User: What is the target?

Reply: Large ribosomal subunit protein eL18, from a Candidatus Bathyarchaeota archaeon. The site is a largely hydrophobic helical surface, bordered by loops carrying basic side chains.

User: Here is the target sequence: MLVKKTNPQLIELVKILQKASRKNCAPIWSAILQSLLKPRKHMARVNVGRIARVTRGGDTVAVPGKVLGSGKINHQITVAALGFSSTAVKRITSTGGRCITIGKLLEENPRGNHVKIIR

And the starting minibinder, 85 residues long: SPAFLLSIVYMMLLVFEGDLKKALKLAKIIKKEADGKSKKDLRLFRMSLKRLAREMKKDKKISKKDYNIAVKYYKEIKRKEKAAQ

Co-folded model of the target and the binder:
């Protein structure tokens, strides 16, 4: 869920992002944006098990789509996505992991450092 | 231009959530920063504006005035994109 912001808050967000851009930003946001521009029927649908196979404990991943609950995960990760099934949330959080929105990821890590994209 | 790109990402997240009025307000702010941007960055913004306009056209809560503003922004950025080398 994106945080609601008023027009003055949006202007301030842009100014903060402009200041942050003077300090190198990872190109992952271009890849995320291009994925978000795909037709909705082509949005990523990624099961927890697939995420587990390509990650290690402590990883942060971005899924430009929905995370589904099939499979097992036995290590802690942070997953940012457009949506999560209830089973996906349960399995990810049961390992101490975190399920967040892509908007929350942007606010917390605008540089995109150490973020893997899975689609 | 990372800040420009991040602002476009945020605009598209608002579109995805259906907050089209806020997305349009952000689009105005982003458009003020469009001069001097690369052809690639302007293309991404143009595509995002096209998607915003399409979603606004489908949404009965969105006024014709707001839809027309989104179309105006799209056309302006399309011209800037074509002029960028």
């Amino acid at each position: 869920m994106l945080v609601k912001k008023t027009n003055p808050q949006l202007i301030e967000l842009v100014k903060i992002l402009q200041k942050a851009s003077r300090k190198n930003c990872a190109p992952i946001w271009s890849a995320i944006l291009q994925s978000l521009l795909k037709p909705r029927k082509h949005m990523a649908r990624v099961n927890v098990g697939r995420i587990a196979r390509v990650t290690r404990g402590g990883d942060t991943v971005a899924v430009p789509g929905k995370v589904l609950g099939s499979g097992k995960i036995n290590h802690q990760i942070t997953v940012a996505a457009l949506g999560f099934s209830s089973t996906a949330v349960k399995r990810i959080t049961s390992t101490g992991g975190r399920c967040i929105t892509i908007g929350k990821l942007l606010e917390e890590n605008p540089r995109g450092n150490h973020v893997k994209i899975i689609r | 231009s990372p800040a420009f790109l991040l602002s476009i990402v945020y605009m598209m997240l608002l579109v995805f959530e259906g907050d089209l009025k806020k997305a349009l307000k952000l689009a105005k702010i982003i458009k003020k920063e469009a001069d001097g941007k690369s052809k690639k960055d302007l293309r991404l913004f143009r595509m995002s504006l096209k998607r915003l306009a399409r979603e606004m056209k489908k949404d009965k809560k969105i006024s014709k005035k707001d839809y027309n503003i989104a179309v105006k922004y799209y056309k302006e950025i399309k011209r800037k994109e074509k002029a960028a080398q």

How do they meet?

Reply: The binder's first helix lies against target Leu17, Trp29, Leu33 and Leu106, with its second and third helices contributing alongside. All structures and changes in binding here are computed, not measured. Each round mutates the baseline, meaning the best binder so far.

User: Would leucine in place of Ala3, alanine in place of Leu5, and glutamine in place of both Leu6 and Glu17 help or hurt?

Reply: Hurt badly, by prediction. Ala5 no longer reaches target Leu33. Gln6 hydrogen-bonds to the backbone of target Pro110 but gives up target Leu17. Reduced hydrophobic packing may be responsible, though no mutation is isolated.

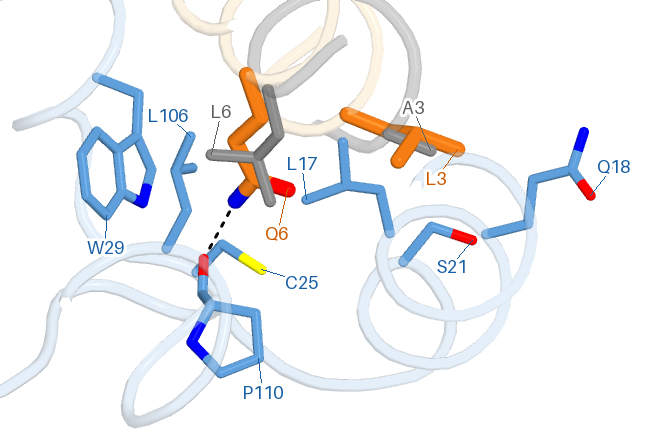
Gln6 and Leu3 near target Leu17, Trp29 and Pro110, with old side chains gray, new ones orange and target residues blue. Dashes in these pictures mark polar contacts in a single prediction; only those that persist from model to model count as bonds in the text.

User: Estimate whether isoleucine in place of Leu14 improves, impairs or maintains binding.

Reply: Likely maintains. The leucine only grazes target Leu2 and the isoleucine makes no lasting contact, so little seems to be at stake. The baseline stays.

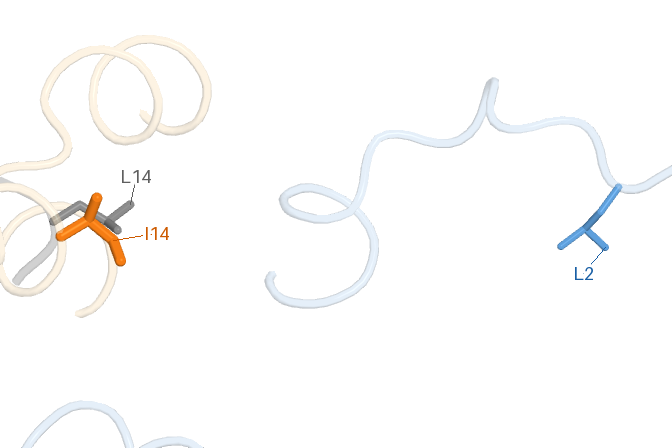
Isoleucine in place of Leu14, with target Leu2.

User: Suppose I introduce leucine in place of both Ala3 and Tyr10, and glutamine in place of both Leu44 and Glu55. What happens?

Reply: Binding would probably weaken greatly. No reliable pose emerges, so the new contacts are unknown. The mutations remove Tyr10, which packs against target Leu10, Leu13 and Leu106, and put a polar group where Leu44 meets target Leu33. Either could be costly.

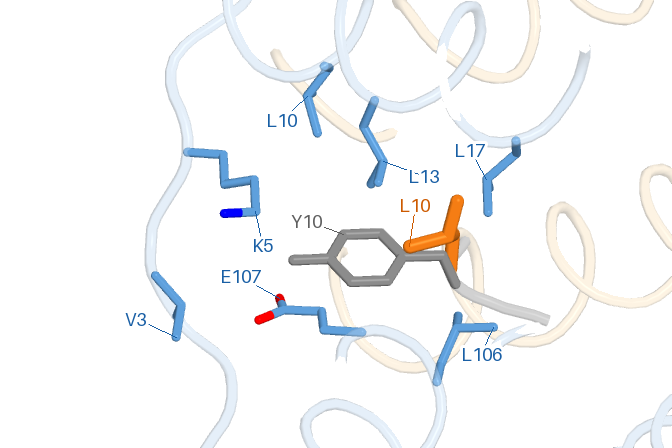
Leucine in place of Tyr10, laid onto the baseline's pose, near target Leu10, Leu13 and Leu106.

User: Identify the impact of tyrosine in place of Leu5, valine in place of Tyr10 and arginine in place of Glu17.

Reply: Predicted binding strength falls sharply. Tyr5 adds hydrogen bonds to target Trp29 and Ser30, but the short Val10 keeps only target Leu13, and Arg17 loses the glutamate's hydrogen bond to the backbone of target Leu2. The losses apparently outweigh the gains.

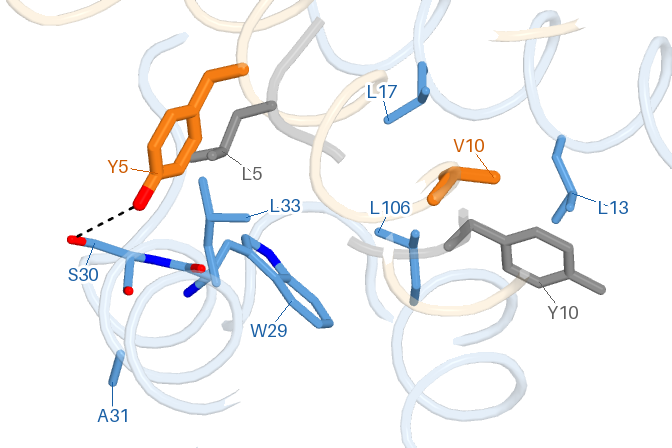
Val10 and Tyr5 with target Leu13, Trp29 and Ser30.

User: Is a variant with histidine in place of Leu6, phenylalanine in place of Leu13 and alanine in place of Lys25 worth synthesizing for tighter binding?

Reply: No, it is predicted to bind worse. His6 keeps the leucine's partners and adds hydrogen bonds, but Phe13 trades target Leu2 and Ile102 for Thr101 and Gly103. Binder Leu5 also loses target Trp29 and Leu33, suggesting a poorer fit.

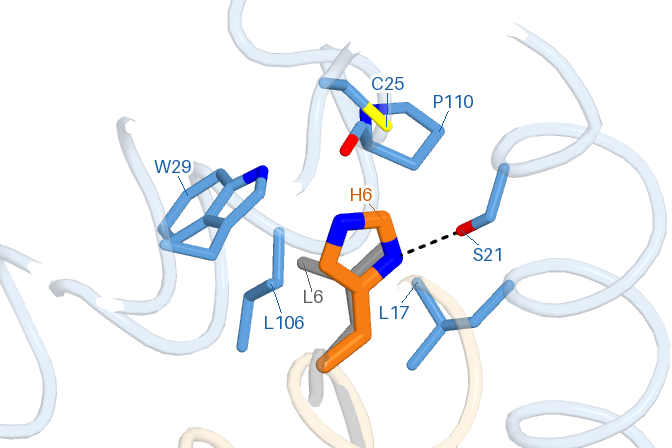
Histidine in place of Leu6, among target Leu17, Trp29, Leu106 and Pro110.

User: Predict the effect of leucine in place of Glu33 on complex formation.

Reply: It is predicted to be essentially unaffected. The glutamate skims target Gln18, and the leucine skims Gln18 and Val14, probably too lightly for its hydrophobicity to pay.

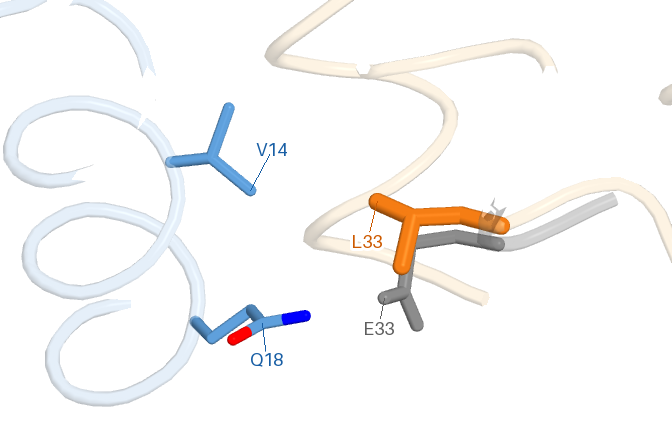
Leucine in place of Glu33, near target Val14 and Gln18.

User: Would arginine in place of Lys25 help or hurt?

Reply: Neither, really, in the prediction. Arginine rests more fully against target Asn7, but keeps the same charge and adds no hydrogen bond there.

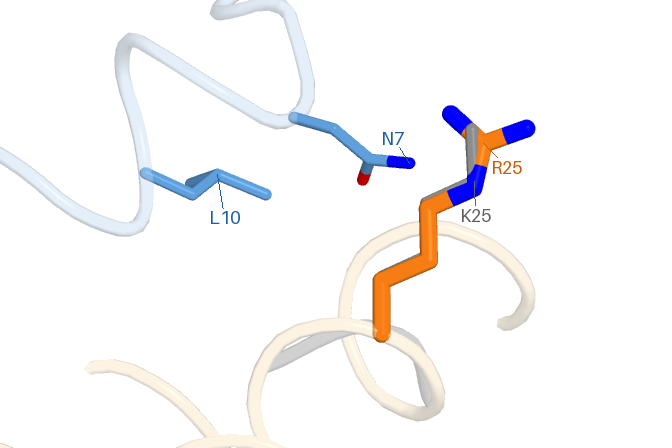
Arginine in place of Lys25, near target Asn7 and Leu10.

User: What is your estimate for lysine in place of Ile29?

Reply: It likely maintains binding. Packing against target Ile11 disappears, so that contact seems dispensable. The starting design remains the baseline.

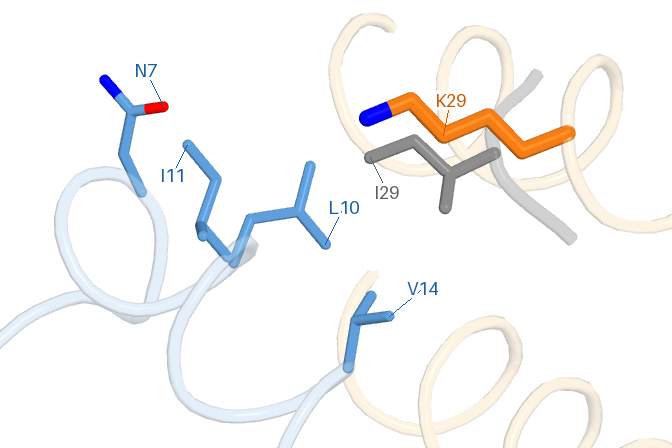
Lysine in place of Ile29, near target Leu10, Ile11 and Val14.

User: Suppose I put leucine in place of Phe16.

Reply: Binding would likely improve. Phenylalanine lies against target Arg40 and Leu82; leucine keeps Leu82 and reaches target Leu36 and Met43. The smaller, branched side chain may fit this hydrophobic patch better. Binder Glu55 also gains a salt bridge with target Arg40. This becomes the baseline.

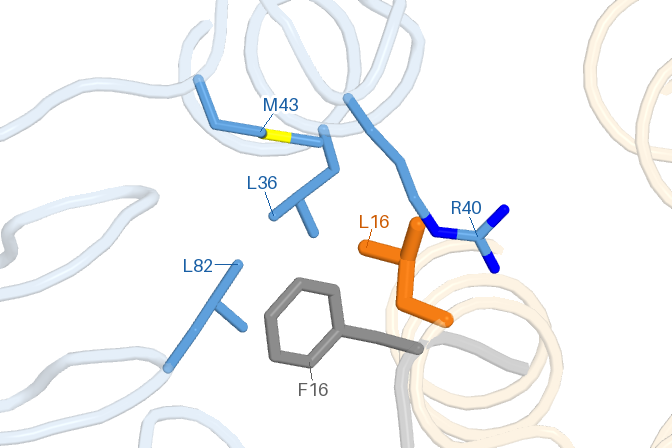
Leucine in place of Phe16, with target Leu36, Arg40, Met43 and Leu82.

User: What is the impact of isoleucine in place of both Leu6 and Val9, with glutamate in place of Leu16?

Reply: Predicted binding strength drops steeply. Glu16 forms a salt bridge with target Arg40 but abandons the hydrophobic patch. Ile6 loses target Leu106 and Pro110, Ile9 keeps the valine's partners, and the pose shifts. The charge pair seemingly cannot offset the lost packing.

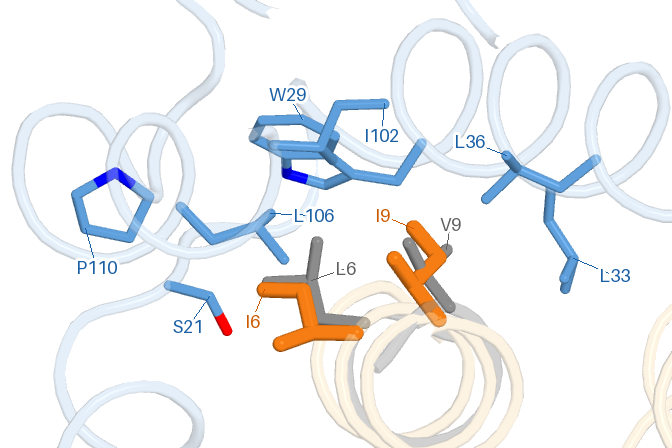
Ile6 and Ile9 with target Trp29, Leu33, Leu106 and Pro110.

User: Is it worth making a variant with glycine in place of Ala3, glutamine in place of Leu5 and phenylalanine in place of Tyr10?

Reply: No, it probably binds far worse. Gly3 loosens from target Ser21 and Gln5 loses target Trp29, although Phe10 adds target Leu106 to its contacts. The blame cannot be pinned on one mutation.

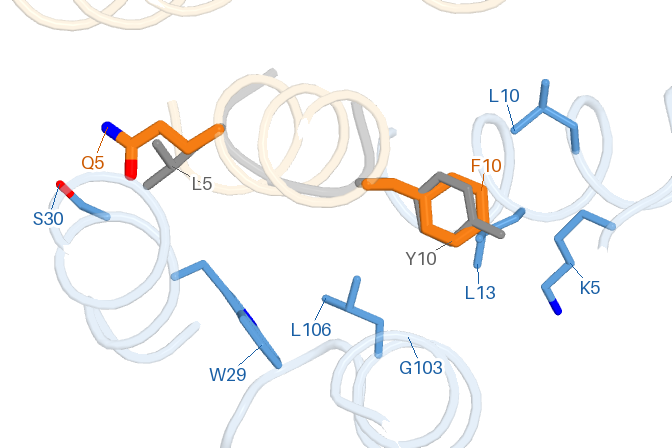
Phe10 and Gln5 with target Leu13, Trp29, Ser30 and Leu106.

User: Predict the outcome of leucine in place of Val9, isoleucine in place of both Leu13 and Leu26, and phenylalanine in place of Leu44.

Reply: Complex formation is predicted to be strongly disfavoured. Ile13 loses target Leu36, but Leu9 and Ile26 keep their partners, and Phe44 adds target Gln34 and Leu37. These contacts hardly explain so large a drop.

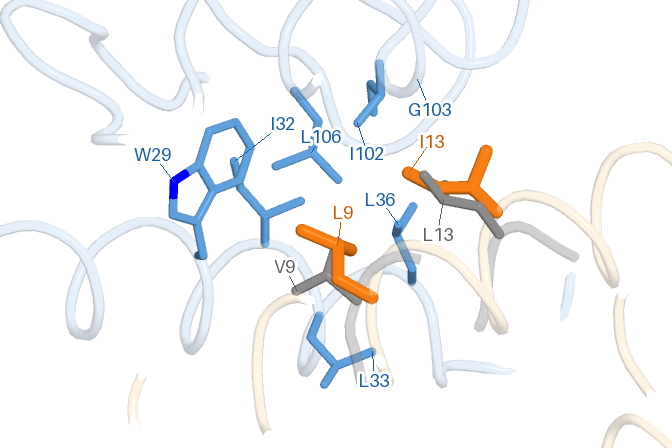
Leu9 and Ile13 with target Trp29, Leu33, Leu36 and Ile102.

User: Would isoleucine in place of Ala3, phenylalanine in place of Met12, valine in place of Leu44 and leucine in place of Met47 help or hurt?

Reply: Hurt greatly, the prediction says, and no dependable pose is found. In the baseline, Met12, Leu44 and Met47 together cover target Leu33 and Leu37. Their replacements are hydrophobic too, so shape may be the problem.

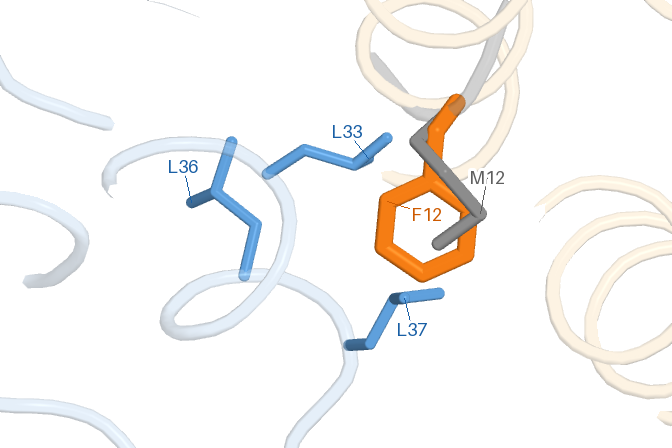
Phenylalanine in place of Met12, with target Leu33, Leu36 and Leu37.

User: Estimate the effect of proline in place of Leu6, leucine in place of Ile8 and methionine in place of Leu26.

Reply: It likely improves binding. Pro6 keeps target Leu17 and Trp29, exchanging Leu106 and Pro110 for Ser21; proline is often tolerated in a helix's first turn. Leu8 stays on target Leu33, Met26 moves from target Leu10 to Val14, and binder Ala3's backbone hydrogen-bonds to target Ser21. The mutations share the credit and carry forward into the new baseline.

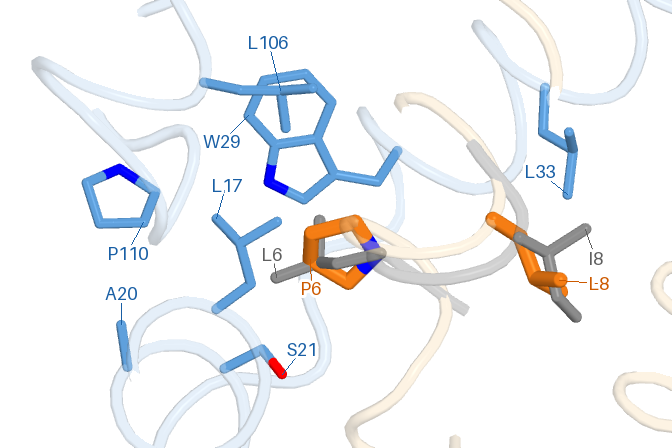
Pro6 and Leu8 with target Leu17, Ser21, Trp29 and Leu33.

User: Suppose serine goes in place of Leu16.

Reply: Binding would probably weaken severely. Leucine packs against target Leu36 and Met43 and has a backbone hydrogen bond to target Arg40, whereas serine holds no stable contact. It is presumably too small and polar for this patch. Leu16 stays.

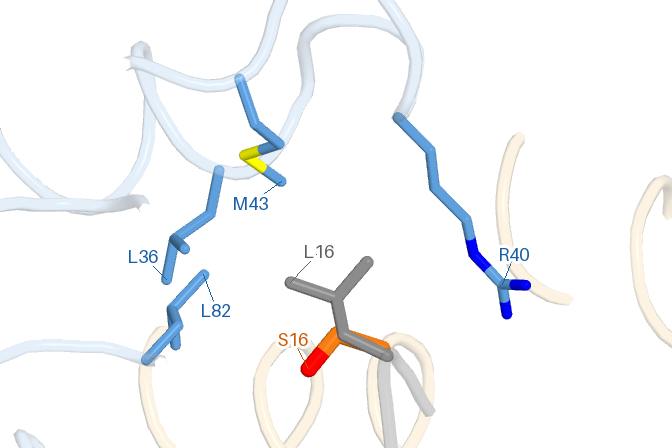
Serine in place of Leu16, with target Leu36, Arg40 and Met43.

User: Identify the impact of alanine in place of both Ser7 and Ser48, and aspartate in place of both Glu17 and Glu33.

Reply: Predicted binding strength increases. Asp17 gives up target Met1 and Leu2, Asp33 no longer brushes target Gln18, and both alanines remain marginal contacts. Binder Pro2 now packs against target Leu17 and Gln18. Alanine may steady the helices, but the contacts offer no clear explanation. All these mutations enter the baseline.

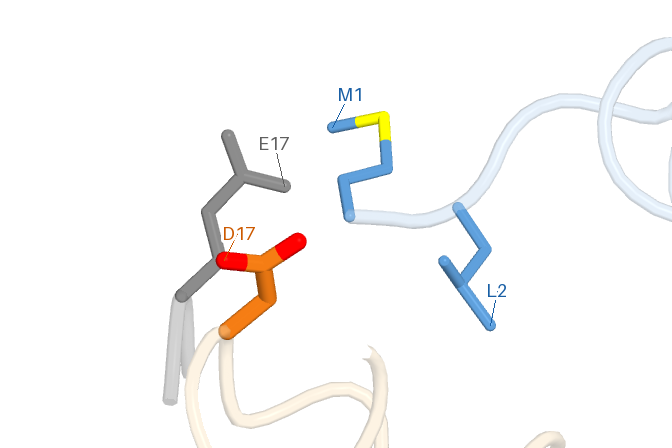
Aspartate in place of Glu17, with target Met1 and Leu2.

User: Which design is best overall?

Reply: That baseline, predicted to bind far better than the start, with a confidently modelled interface: SPAFLPALVYMMLLVLDGDLKKALKMAKIIKKDADGKSKKDLRLFRMALKRLAREMKKDKKISKKDYNIAVKYYKEIKRKEKAAQ

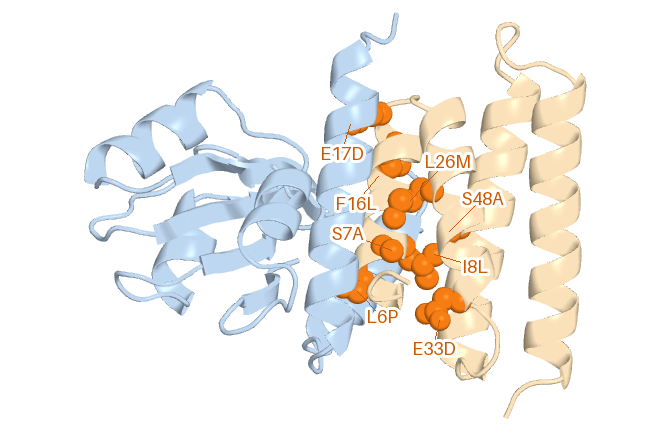
The whole final complex, target pale blue and binder pale orange, with side chains that differ from the start as orange spheres.

User: What does this target want from a binder?

Reply: The predictions favor well-fitted hydrophobic side chains along the first helix. The clearest case is binder position 16, facing target Leu36 and Met43: leucine outperforms phenylalanine, and serine does far worse.

Other preferences rest on grouped mutations and are less certain. They favor binder Pro6 and Val9 against target Trp29, Tyr10 against target Leu10, Leu13 and Leu106, and Leu13 against target Leu36 and Ile102. Binder Leu8, Met12, Leu44 and Met47 supply aliphatic or flexible cover for target Leu33 and Leu37, and Met26 meets target Val14. Binder positions 14, 25, 29 and 33 tolerate the single changes tried.

The predictions argue against trading hydrophobic packing for hydrogen bonds or a salt bridge, and against assuming that any hydrophobic side chain can stand in for another.